User: The target is a KTSC domain-containing protein from Hyphomicrobiales: MSARAAIVGVALVAASGSLSAETVDVKYRGPVDLVKFECTGELDSSVVKRVCYNAEHSYMLIRLKQTWYHYCEIDQGTVDALLAAESKGRFYNSNIKDSGTGGKFGCRDKPVPEF

The starting nanobody, numbered sequentially along its chain, is: QVQLQESGGGLVQAGGSLRLSCAASGKNIRFFRVGWYRQAPGKEREFVATIANARRRNYADSVKGRFTISRDNAKNTVYLQMNSLKPEDTAVYYCAAGRFLLSFRAAREESSWDYWGQGTQVTVSS

Reply: All structures and outcomes discussed here are computed predictions, unverified by measurement.

User: True or false: with F31D/R99Q, the binder no longer binds as well as the starting design.

Reply: True, it is predicted to bind far less well. In the binder, F31 of CDR1 lies against target E42, L43 and D44, while R99 of CDR3 grazes target A84. The mutant has no reliable pose. Aspartate beside two acidic residues may be repelled, but this pair cannot separate the mutations' effects.

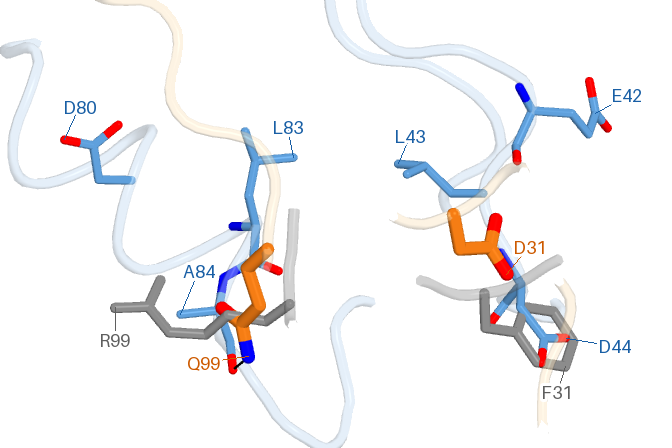
F31D/R99Q near target E42, L43, D44 and A84, with old side chains gray, new ones orange and target residues blue. Here and below, any dashes link polar atoms that lie close in one sampled model; some don't hold up in repeat predictions, and the text doesn't count them.

User: Would R55S make a stronger or a weaker candidate for binding?

Reply: Far weaker, the prediction suggests. The binder's R55, in CDR2, rests against target E22 and forms a salt bridge with it. Serine has neither the reach nor the charge for that, which may be why no convincing complex emerges.

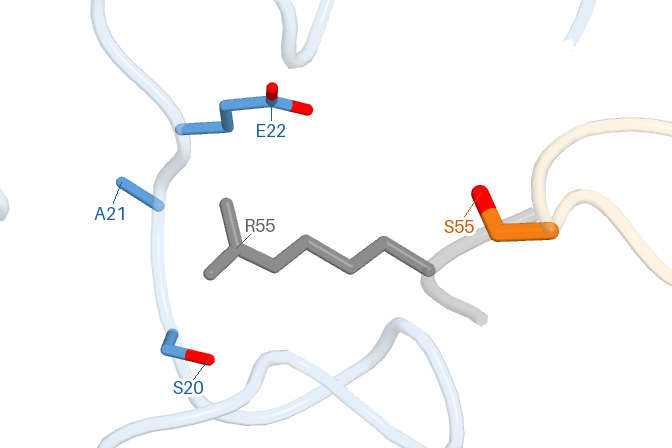
R55S beside target S20, A21 and E22.

User: Can you tell me whether R55G damages the interface?

Reply: Yes, predicted binding suffers badly. Glycine leaves no side chain to pair with target E22 and may also loosen the loop. The binder's placement becomes uncertain.

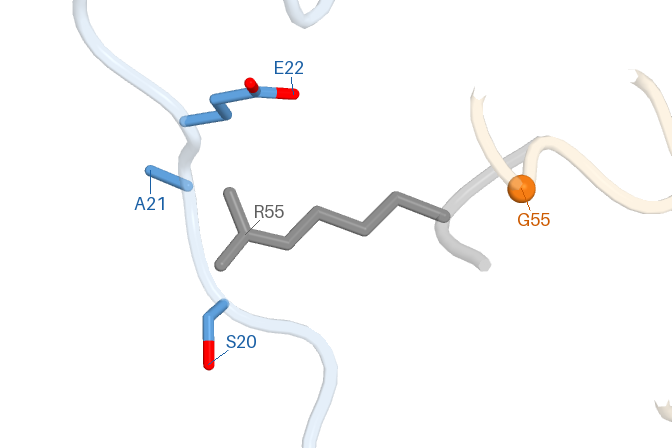
R55G laid onto the earlier pose, near target S20, A21 and E22.

User: Does F100R weaken or strengthen the association with the target?

Reply: It greatly weakens the modelled association. The binder's F100, in CDR3, covers target T40, G41 and L43, and with arginine there is no dependable pose. This uncharged patch probably suits a flat, nonpolar ring better than a flexible, charged chain.

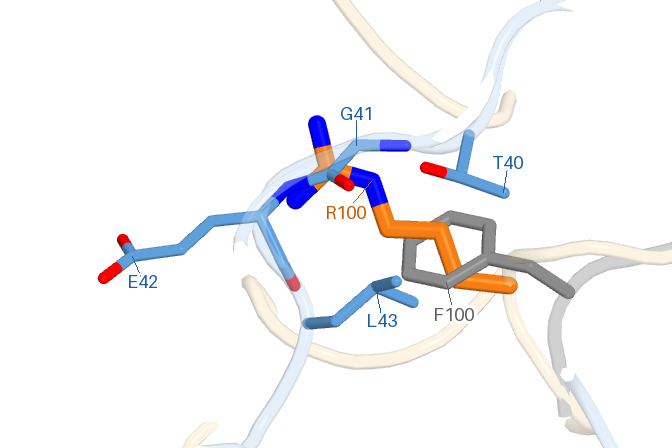
F100R laid onto the earlier pose, near target T40, G41 and L43.

User: True or false: N53R leaves the binder binding less well.

Reply: True, and the predicted loss is large. The binder's N53, in CDR2, hydrogen-bonds to the backbone of target C39 and T40. The mutant finds no clear placement, perhaps because arginine is too long to fit so near the target's main chain.

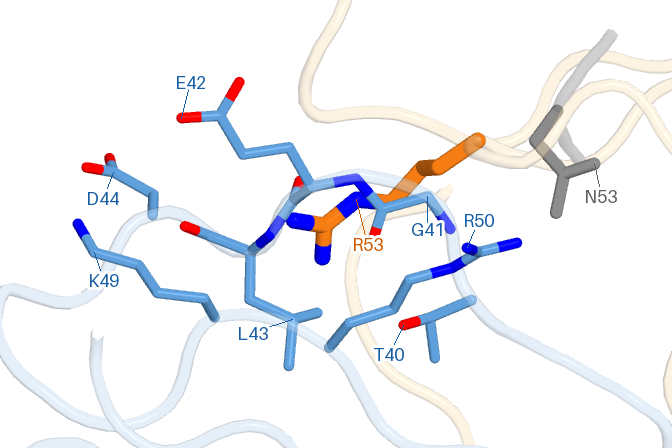
N53R laid onto the earlier pose, near target T40, G41 and R50.

User: Would N53W be a stronger or a weaker candidate?

Reply: Much weaker, by prediction. Tryptophan replaces the small amide that bonds to the target backbone with a rigid double ring, and no trustworthy pose remains. As arginine fares similarly, size is a plausible common cause. The start remains the best design so far.

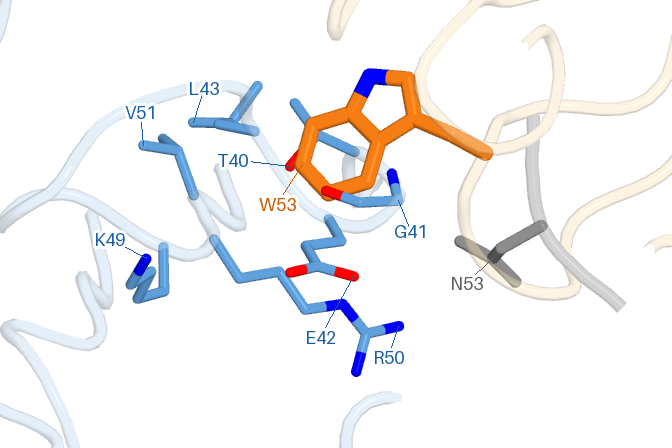
N53W laid onto the earlier pose, near target T40, G41 and R50.

User: Does F104P damage the interface?

Reply: No, it is expected to benefit binding, and it is carried forward. Proline in CDR3 sits against target E38 just as phenylalanine does, but the binder shifts and its R55 gains a hydrogen bond to the backbone of target A21. Proline restricts the main chain, so it may hold the loop in a favorable shape.

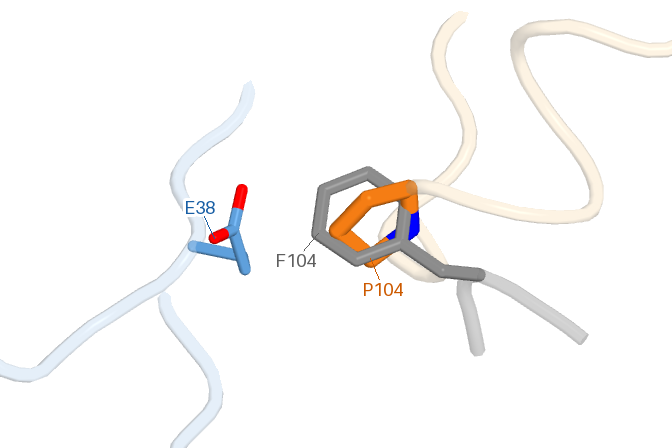
F104P beside target E38.

User: Does adding R30S weaken or strengthen the association?

Reply: It weakens it in the model, so R30 stays. This CDR1 arginine forms a salt bridge with target E42. With serine, the binder moves and the position meets target L83 instead, which apparently does not make up for the lost charge pair.

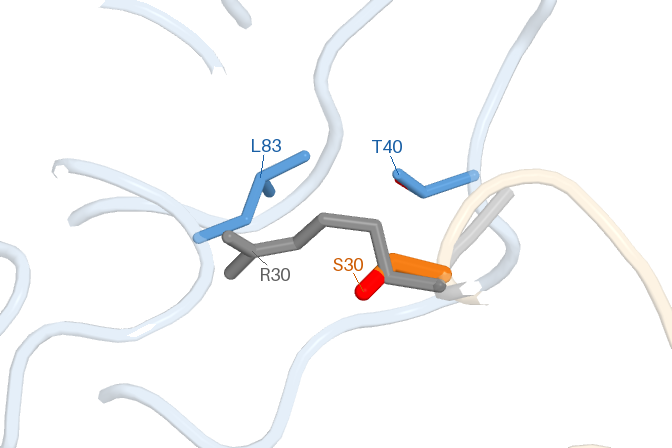
R30S near target T40 and L83, with the old binder laid onto the new pose.

User: True or false: with S103N, the binder no longer binds as well as the best design so far.

Reply: False, it is predicted to bind better, and S103N joins F104P. The CDR3 serine has no lasting target contact, whereas the longer asparagine reaches target Q76. The pose adjusts, and binder L102 gains packing against target C52 and Y53, so part of the benefit may come from seating that neighbor better.

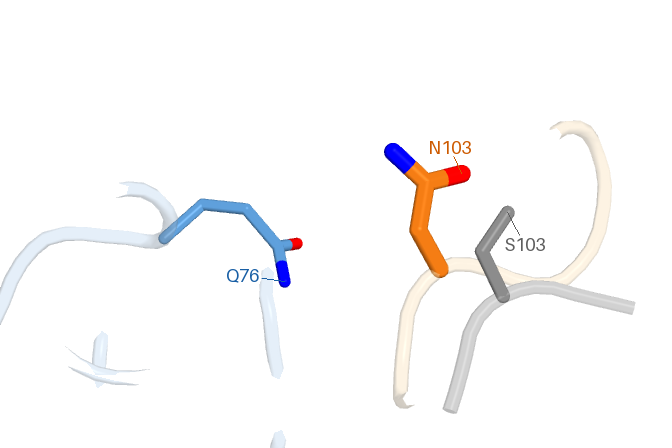
S103N beside target Q76.

User: Would F31D, added by itself, give a stronger or a weaker candidate?

Reply: A far weaker one, it seems from the model. The binder loses the ring that lies across target E42, L43 and D44, and no longer has a well-defined position. F31D is thus harmful without R99Q, probably because it both removes packing and brings negative charge to an acidic stretch.

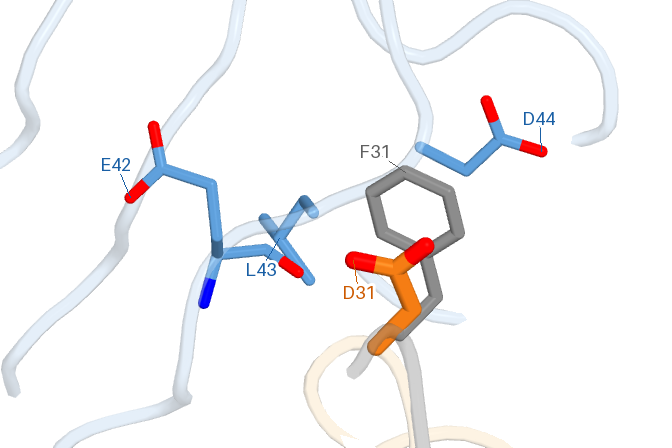
F31D beside target E42, L43 and D44.

User: Could you say whether F100L/L101V damages the interface?

Reply: Yes, computed binding falls sharply. Beforehand, binder F100 rests on target T40 and G41, and its CDR3 neighbor L101 only brushes target L83. Afterward, no pose is credible. Losing the broad aromatic face is the likelier cause, though valine could also alter the loop, and neither mutation is tested alone.

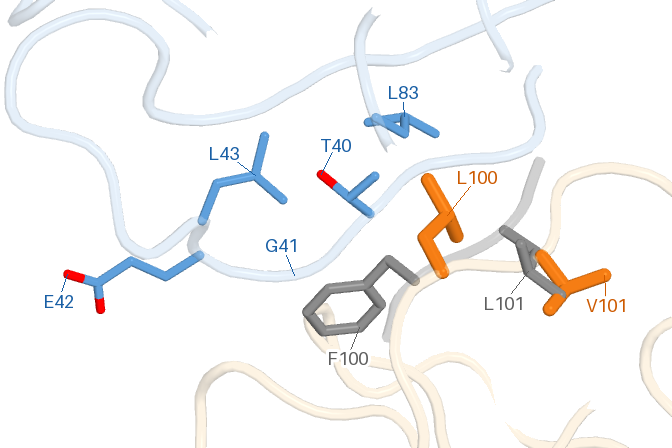
F100L/L101V laid onto the earlier pose, near target T40, G41, L43 and L83.

User: With S103N/F104P in place, does R55G weaken or strengthen the association?

Reply: It is again predicted to weaken it greatly. Here binder R55 hydrogen-bonds to target S20 as well as packing and pairing with target E22. Glycine can supply none of this, and the complex is left uncertain. The CDR3 changes do not appear to compensate.

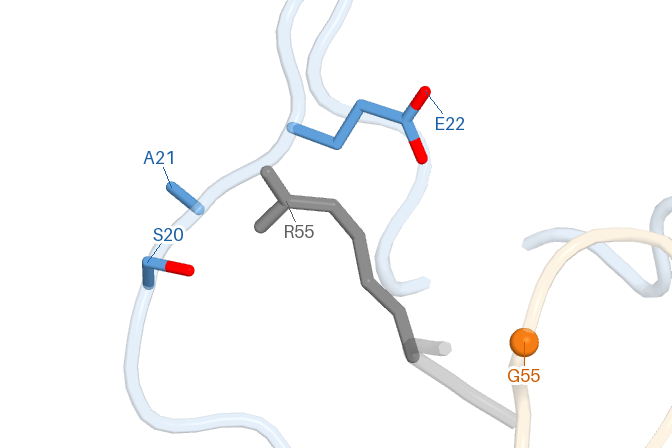
R55G laid onto the preceding design's pose, beside target S20, A21 and E22.

User: True or false: V34A/N53S binds less well than the best design so far.

Reply: False, modelled binding improves, and both mutations are kept. Binder position 34, in CDR1, makes no steady target contact as valine or alanine. Binder N53 by now only skims target C39, T40, G41 and R50, and serine skims just the last two. The pose shifts, bringing binder R56 against target C39, though also near the like-charged target R50. Smaller side chains may let CDR2 settle differently, but neither mutation can be credited alone.

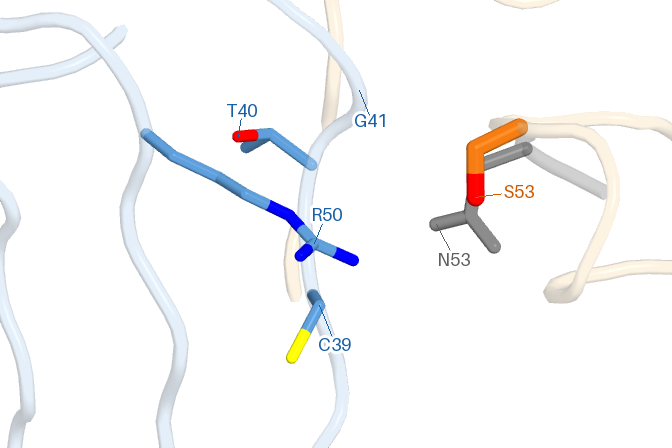
N53S beside target C39, T40, G41 and R50.

User: Would L102Y be a stronger or a weaker candidate?

Reply: Far weaker, according to the prediction. The binder's L102, in CDR3, nestles among target E38, C39, T40, V51, C52, Y53 and L83, and its backbone hydrogen-bonds to target Q76. Tyrosine yields no reliable complex. Its larger, polar-tipped ring probably does not fit this largely nonpolar pocket.

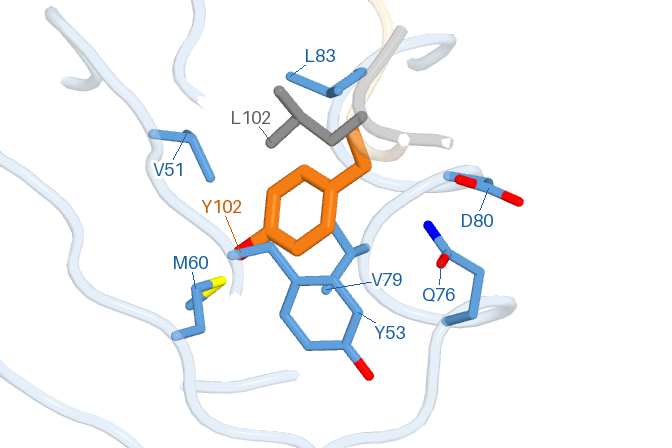
L102Y laid onto the earlier pose, near target V51, Y53, Q76 and L83.

User: Can you tell me whether R56Y harms the interface?

Reply: Yes, binding is expected to suffer, so R56 is retained. This CDR2 arginine hydrogen-bonds to the backbone of target L34 and F37 and leans on target C39. Tyrosine, in a shifted pose, only grazes target S18, F37 and C39. Those backbone bonds seem to matter more than any relief from repulsion by target R50.

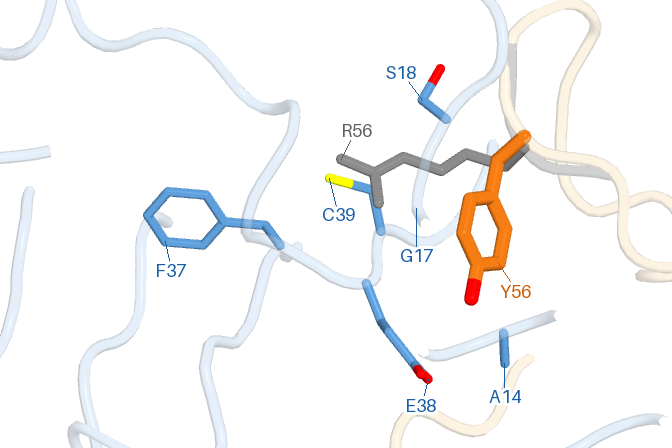
R56Y near target S18, F37 and C39, with the old binder laid onto the new pose.

User: Does A52Y weaken or strengthen the association?

Reply: It strengthens the predicted association and is carried forward. Alanine at this CDR2 position lightly touches target C39 and G41, and tyrosine adds only a faint contact with target T40. The ring may fill spare room, but the contacts do not really explain the gain.

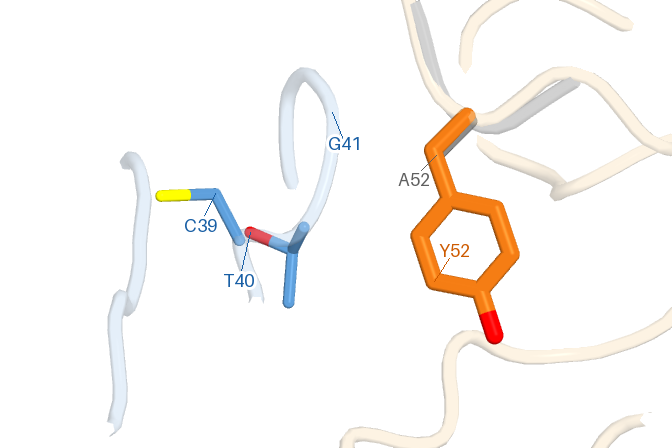
A52Y beside target C39, T40 and G41.

User: True or false: with F100Y, the binder falls short of the best design so far.

Reply: True, its computed binding is far worse. Tyrosine covers target T40, G41 and L43 as phenylalanine does, yet binder R56 loses its packing against target L34, and binder L102 loses target C52. The added hydroxyl may be costly to bury or may nudge the interface, though these small contact changes hardly account for so large a drop.

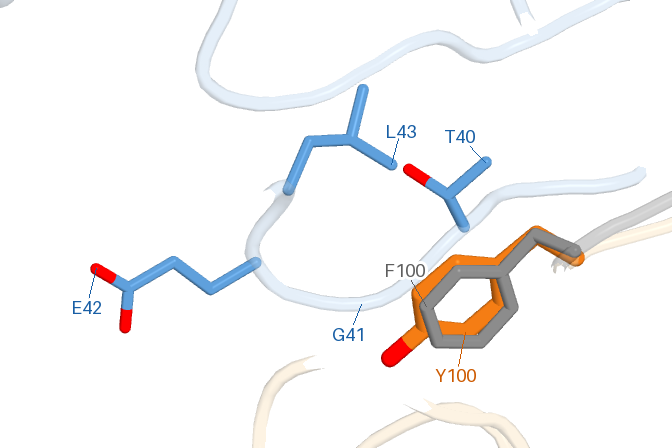
F100Y beside target T40, G41 and L43.

User: Which design is best overall, and what does this target want from a binder?

Reply: The best carries V34A/A52Y/N53S/S103N/F104P and is predicted to bind far better than the start, with a confidently modelled interface. Its sequence is: QVQLQESGGGLVQAGGSLRLSCAASGKNIRFFRAGWYRQAPGKEREFVATIYSARRRNYADSVKGRFTISRDNAKNTVYLQMNSLKPEDTAVYYCAAGRFLLNPRAAREESSWDYWGQGTQVTVSS

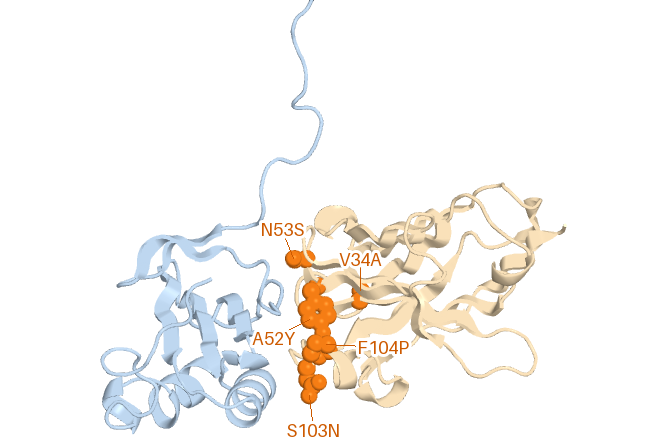
The whole final complex, with the target pale blue, the binder pale orange and side chains that differ from the start as orange spheres.

The predictions favor nonpolar side chains along the target loop from E38 to D44: phenylalanine at binder positions 31 and 100, and leucine at 102, which also reaches the target's strand at V51 and C52 and its helix at L83. Around these, they favor arginines, with binder R30 facing target E42, binder R55 against target E22, and binder R56 bonding to the backbone of target L34 and F37.

In supporting roles, they favor N103, P104 and Y52 in the binder, along with A34 and S53 as a pair. They argue against aspartate at binder position 31, bulky residues at 53, very short ones at 30 or 55, and tyrosine at 56 or 102. At position 100, they disfavor both arginine and a change as small as tyrosine's added hydroxyl.